# Designing a nanobody against a DUF721 domain-containing protein

A lysine projects from a helix of the target, a DUF721 domain-containing protein from Flavobacteriales, with hydrophobic side chains close by. The binder, a 120-residue nanobody, is modelled against this surface.

Target sequence: MKRINETSSIKEVLNSFFNQKQINQGVVNSKIGIAWKKTAGNQLSKYTKDIYLKKNTLFIRVSNPMLKEEISYSKKKIIELINSELEKDIVEKIVLL

Starting binder: QVQLQESGGGLVQAGGSLRLSCAASGSISGILMMDWDRQAPGKQRELVATIFSNGKIKYADSVKGRFTISRDNAKNTVYLQMNSLKPEDTAVYYCNAFKLLGSSGFREYWGQGTQVTVSS

The two are predicted to dock like this:
Amino acid sequence: MKRINETSSIKEVLNSFFNQKQINQGVVNSKIGIAWKKTAGNQLSKYTKDIYLKKNTLFIRVSNPMLKEEISYSKKKIIELINSELEKDIVEKIVLL
Amino acid sequence: QVQLQESGGGLVQAGGSLRLSCAASGSISGILMMDWDRQAPGKQRELVATIFSNGKIKYADSVKGRFTISRDNAKNTVYLQMNSLKPEDTAVYYCNAFKLLGSSGFREYWGQGTQVTVSS
Repeated sequence: MKRINETSSIKEVLNSFFNQKQINQGVVNSKIGIAWKKTAGNQLSKYTKDIYLKKNTLFIRVSNPMLKEEISYSKKKIIELINSELEKDIVEKIVLL
Repeated sequence: QVQLQESGGGLVQAGGSLRLSCAASGSISGILMMDWDRQAPGKQRELVATIFSNGKIKYADSVKGRFTISRDNAKNTVYLQMNSLKPEDTAVYYCNAFKLLGSSGFREYWGQGTQVTVSS
């Protein structure tokens, strides 16, 4: 049984758990949440309020305006990475909310 | 900071072969994918081949079956083996790396390019 690390607050642990659950509670897009976490890493994922795929458009709600700006410059590469993880060319466009 | 150095370009007859190399140095951990792009004179830059950190590979339709992208992790180098070269493959070929910077977002790095000229 692993001990809780002192570098993590209870709030951060709970937020990580709910963050992952919120992503999986989207429009049946559990694979999308996993792909985003692999692409963005743990640190950027905690700024993601919501992520879901509607048709071929990936919607990402980000709480940090500077991160939102950084994502906007990298949309094409992020699409390729997400589709690589999904093993299908499903995502064609990203909309930042 | 990532530095990319391309090599292996040159002049070759149609039907010939070349192998391009892209050596990556610096802070190379966190690279998510590496591309070969090309740009012919007066044309827009176009994607040629991609290798993802998970090992998956994609090619532009115009080069499928003729070009092969590969990776040597020991040398931190990505290769583009170009076979059955055509005059329309003439371009400057660029290496590109896309890296995750933790909480700072993403960063794209480009090499200086290497000229490939295919004569008929």

Structures and outcomes here are all computed, not measured. Residues are numbered sequentially along each chain, not by an antibody scheme. Each trial makes one change to the reference, the best design so far.

At the start, the binder's D35, N96 and E108 meet that lysine, target K77. Its L32, M33, F52 and F98 gather around target L81, while CDR3 extends toward target T39, A40, Q43 and L44.

## Trial 1

Q: How does F98Y alter the way the binder is predicted to recognise the target?

A: Recognition worsens sharply. F98, in CDR3, lies against target S74, K77 and L81, whereas the tyrosine variant has no reliable pose. The added hydroxyl may lack room or a hydrogen-bond partner. F98 stays.

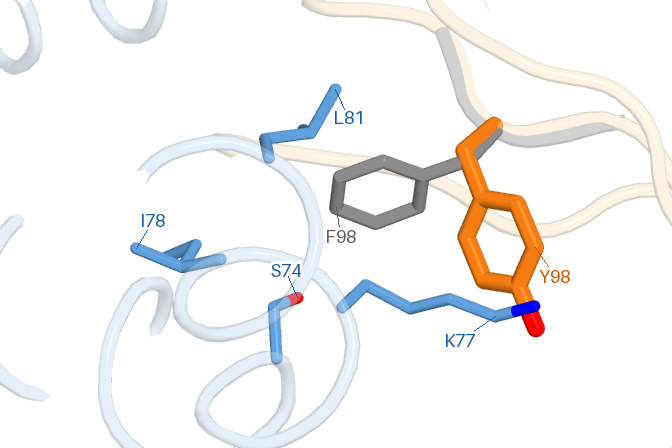
F98Y overlaid on the reference pose near target S74, K77, I78 and L81, with the old side chain gray, the new one orange and target residues blue. Dashes in these pictures mark polar contacts in a single prediction; the text follows the consensus of the predictions, so the two can differ.

## Trial 2

Q: Is predicted binding tighter or looser after F106Y?

A: Much looser. F106, also in CDR3, rests on target T39, L44 and I78, and with tyrosine the binder cannot be placed confidently. Burying a hydroxyl in this largely nonpolar patch is probably costly. The change is dropped.

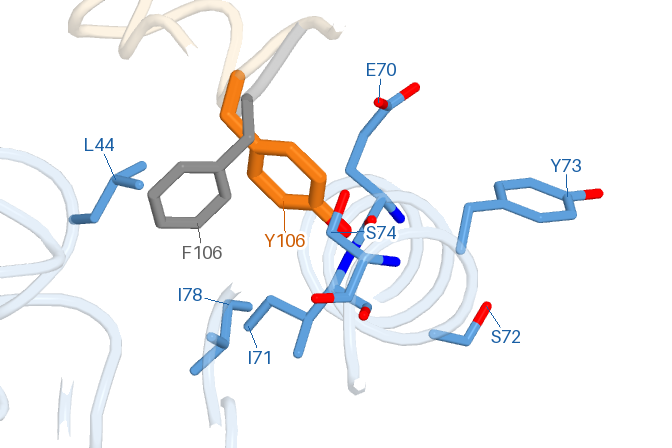
F106Y overlaid on the reference pose near target L44, I71, S74 and I78.

## Trial 3

Q: Is E108Y expected to increase the binder's affinity for the target?

A: No; a large decrease is expected. E108, in CDR3, forms a salt bridge with target K77, and the variant yields no dependable pose. A bulky, neutral ring seems a poor substitute for an acid beside this lysine. The reference is unchanged.

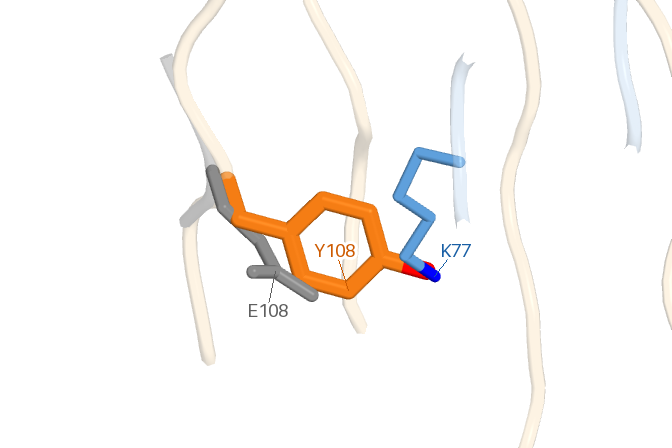
E108Y overlaid on the reference pose beside target K77.

## Trial 4

Q: Is the S103A variant predicted to strengthen or weaken binding?

A: Predicted to strengthen it. S103, in CDR3, touches target Q43 and hydrogen-bonds to it through the backbone. Alanine keeps the packing, but the bond is absent from this model. The hydroxyl appears dispensable, though the contacts do not explain the gain. S103A enters the reference.

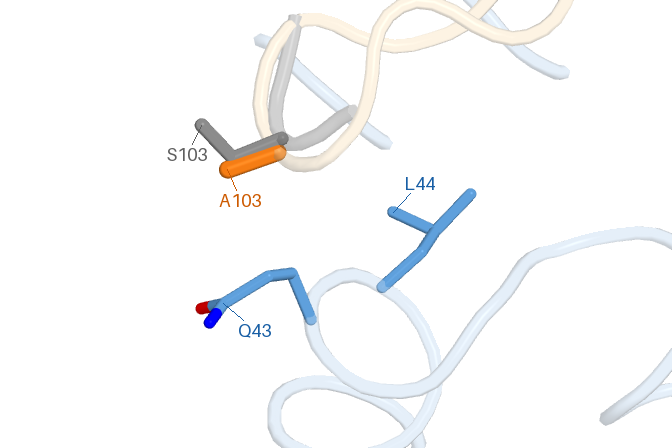
S103A beside target Q43 and L44.

## Trial 5

Q: How does S104N alter predicted recognition of the target?

A: Recognition is essentially unchanged. Serine and asparagine at this CDR3 position both only graze target L67 and E70, so probably neither contributes much. S104 stays.

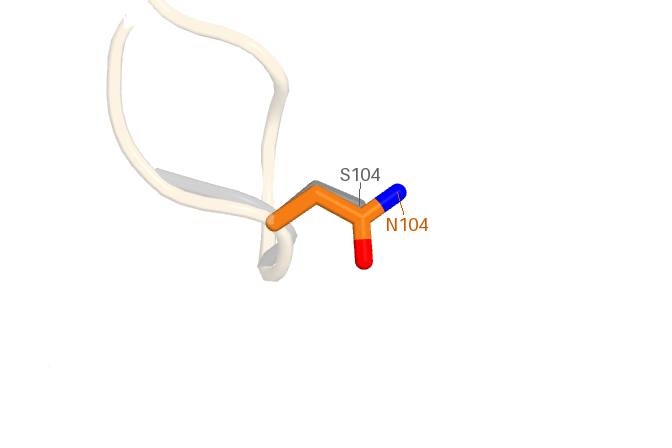
S104N, with no target residue near enough to be drawn.

## Trial 6

Q: Tighter or looser binding in the model after N54L?

A: Looser. N54, in CDR2, hydrogen-bonds to target E85, while leucine makes no lasting contact. Binder K56 gains a hydrogen bond to the backbone of target S84, and binder A103 loses its packing against target Q43. The missing amide is a likely cause, since leucine cannot donate a side-chain hydrogen bond. N54 stays.

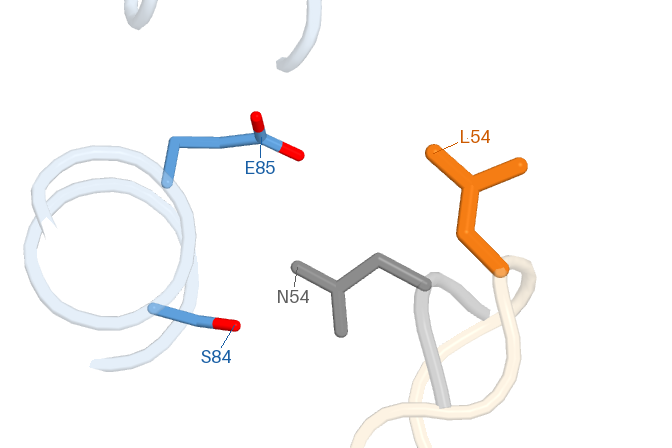
N54L beside target S84 and E85.

## Trial 7

Q: Is F106L expected to raise affinity?

A: No; a steep fall is expected. Leucine replaces the ring that covers target T39, L44 and I78, and no trustworthy pose emerges. Together with the tyrosine result, this suggests that the patch needs both the broad shape and the nonpolar edge of phenylalanine. The change is discarded.

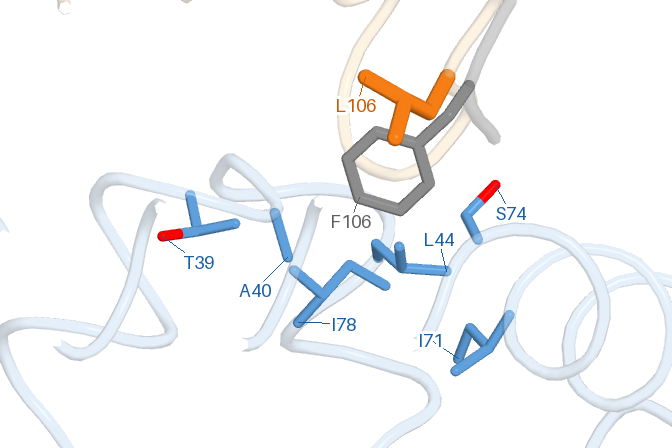
F106L overlaid on the reference pose near target T39, L44 and I78.

## Trial 8

Q: Is F106Y, now made alongside A103, predicted to strengthen or weaken binding?

A: Predicted to weaken it greatly. The pose is again uncertain once the ring against target T39, L44 and I78 carries a hydroxyl. The nearby alanine apparently does not make tyrosine easier to accommodate. F106 stays.

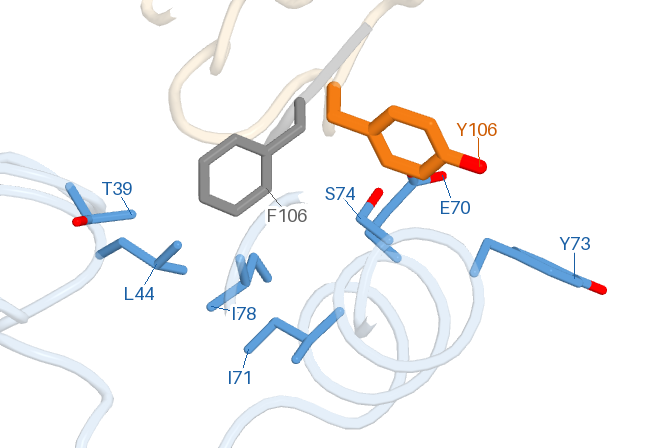
F106Y overlaid on the reference pose near target T39, L44, S74 and I78.

## Trial 9

Q: How does F52W alter modelled recognition of the target?

A: Recognition becomes far worse. F52, in CDR2, sits against target E80, L81 and S84, and the tryptophan variant has no convincing pose. Its larger ring system may be too bulky to lie against this stretch of helix. F52 is retained.

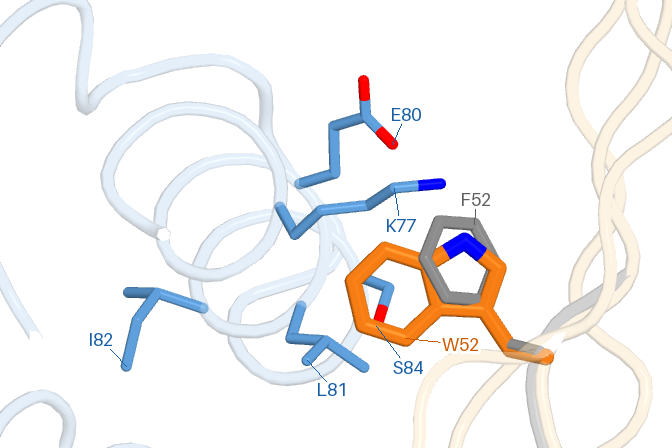
F52W overlaid on the reference pose near target K77, E80, L81 and S84.

## Trial 10

Q: Is computed binding tighter or looser after N96Y?

A: Looser. N96, in CDR3, hydrogen-bonds to target K77. Tyrosine only leans on the lysine, and the salt bridge from binder E108 to K77 disappears too. The ring probably disrupts the polar groups arranged around that charge. N96 stays.

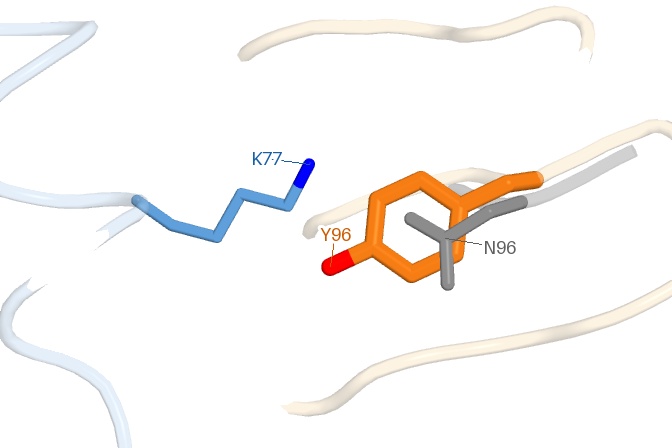
N96Y beside target K77.

## Trial 11

Q: Is E108D expected to increase affinity?

A: Yes, an increase is expected. Glutamate both packs against target K77 and forms a salt bridge with it; the shorter aspartate keeps just the bridge. Binder M33 loses contact with target E80, and binder D35 no longer sits close to that like charge. Reduced repulsion may help, and the earlier tyrosine result also points to a need for an acid here. E108D joins the reference.

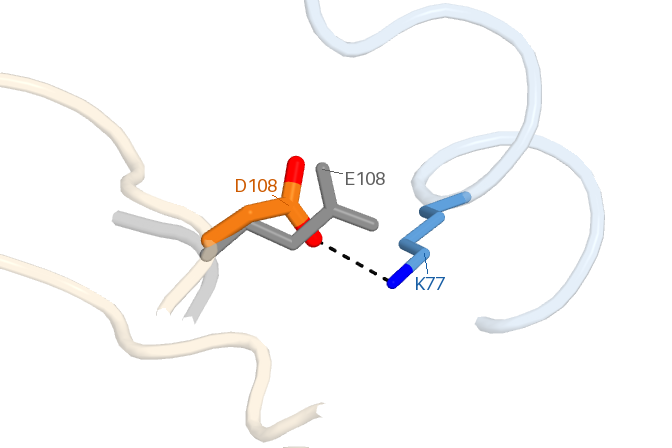
E108D beside target K77.

## Trial 12

Q: Is the K56R variant predicted to strengthen or weaken binding?

A: Predicted to strengthen it. K56, in CDR2, lies along target S84 and E87 and forms a salt bridge with E87. Arginine keeps the packing and trades the bridge for a hydrogen bond to the S84 backbone. Its broad guanidinium group may suit the end of this helix, where backbone carbonyls tend to be exposed. K56R is carried forward.

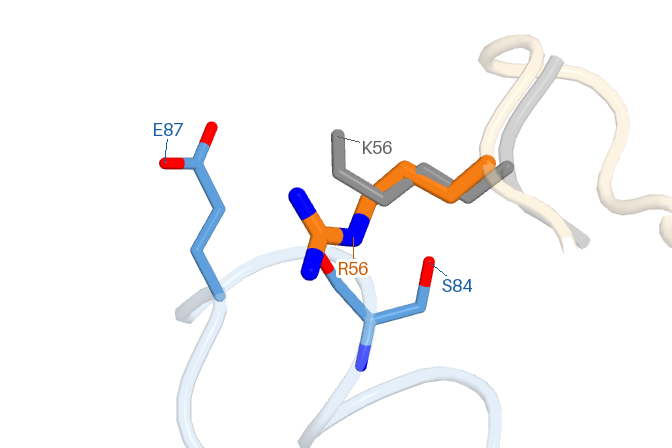
K56R beside target S84 and E87.

## Trial 13

Q: How does R56G alter predicted recognition?

A: Recognition worsens greatly. Glycine gives up the arginine's packing on target S84 and E87 and its bond to the S84 backbone, although binder A103 regains packing against target Q43. A long side chain that donates hydrogen bonds seems important here, and glycine may also loosen the loop. R56 stays.

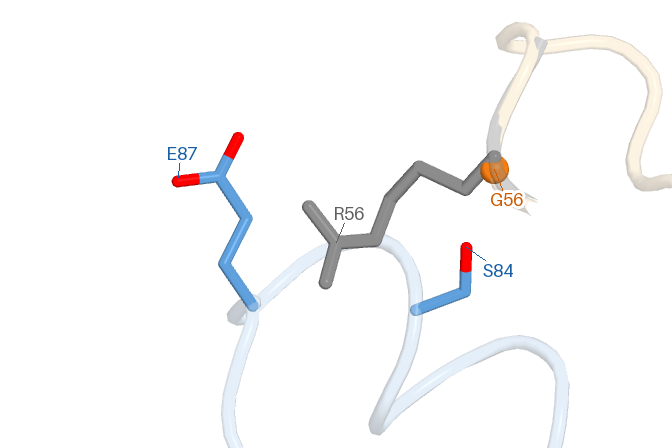
R56G beside target S84 and E87.

## Trial 14

Q: Tighter or looser predicted binding after S29F?

A: Neither, really. At this CDR1 position, neither serine nor phenylalanine keeps in contact with the target, so the ring presumably has nothing to bury. Binder A103 picks up packing against target Q43 without evident benefit. S29 stays.

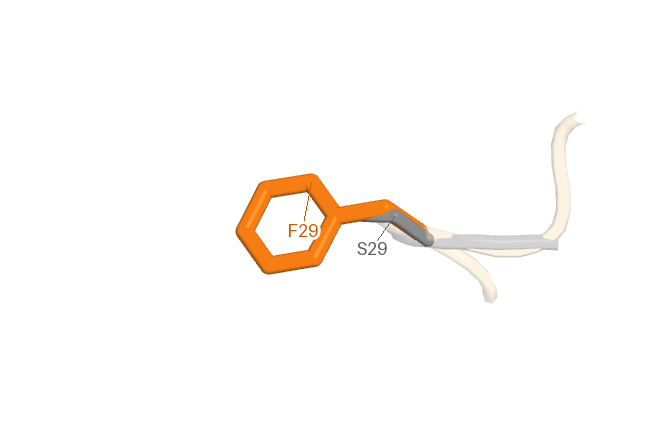
S29F, with no target residue within drawing distance.

## Trial 15

Q: Is N54L, now made alongside R56 and D108, expected to increase affinity?

A: No; a large decrease is expected. In this reference N54 hydrogen-bonds to target S84 and E85, whereas leucine only brushes E85. Binder F106 also loses contact with target S74. The penalty is greater than before, perhaps because the amide now has more bonding to lose. N54 is kept.

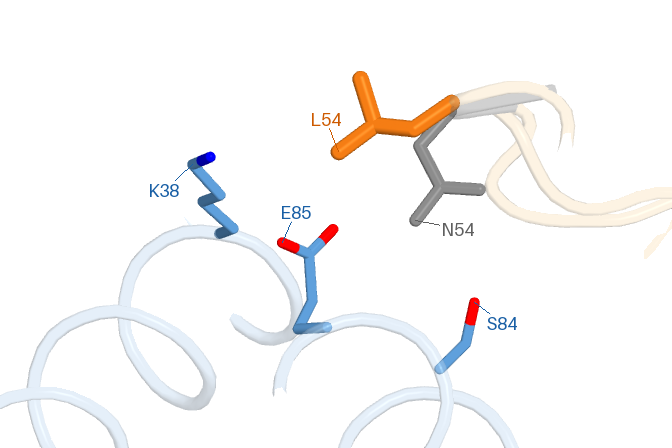
N54L near target K38, S84 and E85.

## Trial 16

Q: Is the F98N variant predicted to strengthen or weaken binding?

A: Predicted to weaken it severely. A small amide replaces the ring against target S74, K77 and L81, and the pose becomes unreliable. Tyrosine and asparagine both add polarity, which suggests that this spot prefers a wholly nonpolar ring. F98 stays.

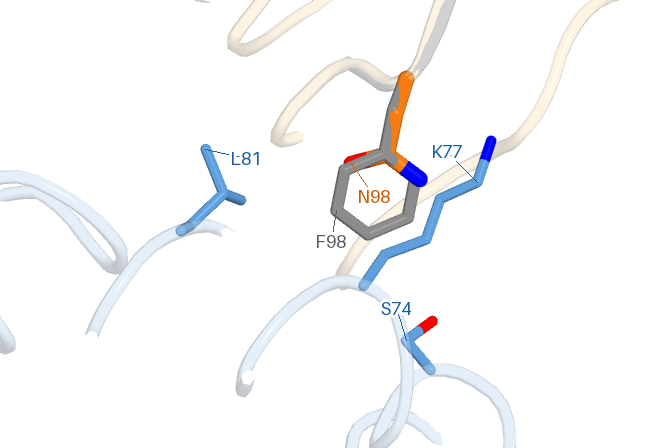
F98N overlaid on the reference pose near target S74, K77 and L81.

## The resulting design

The best design carries S103A, E108D and K56R. It is predicted to bind far better than the starting nanobody, with a confidently modelled interface.

Final binder: QVQLQESGGGLVQAGGSLRLSCAASGSISGILMMDWDRQAPGKQRELVATIFSNGRIKYADSVKGRFTISRDNAKNTVYLQMNSLKPEDTAVYYCNAFKLLGASGFRDYWGQGTQVTVSS

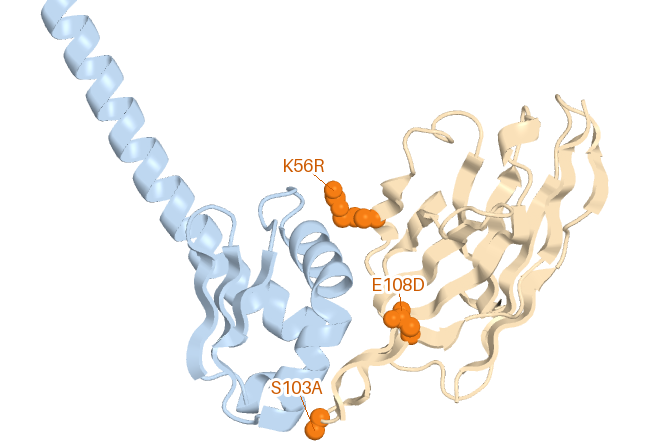
The whole final complex, with the target pale blue, the binder pale orange and the side chains that differ from the start as orange spheres.

## What this target wants from a binder

The predictions favor compact polar partners around target K77: binder D35 and D108 for salt bridges, and N96 for a hydrogen bond. Aspartate fares better than glutamate at 108, and tyrosine is best avoided at both 96 and 108.

They also favor phenylalanine at binder positions 52, 98 and 106. F52 and F98 meet target L81, while F106 covers target T39, L44, S74 and I78. Every replacement tried at these positions, whether larger, smaller or more polar, costs the model its pose. Binder L32 and M33 also pack against target L81, and binder L100 against target A40, but these positions, like D35, are untested.

Near target S84, E85 and E87, the models prefer hydrogen-bond donors in CDR2: asparagine over leucine at 54, and arginine at 56, where lysine does less well and glycine far worse. Alanine is favored over serine at binder 103, whose backbone bonds to target Q43 in the final model. The larger side chains tried at binder 29 and 104, which make little or no contact with the target, bring no predicted gain.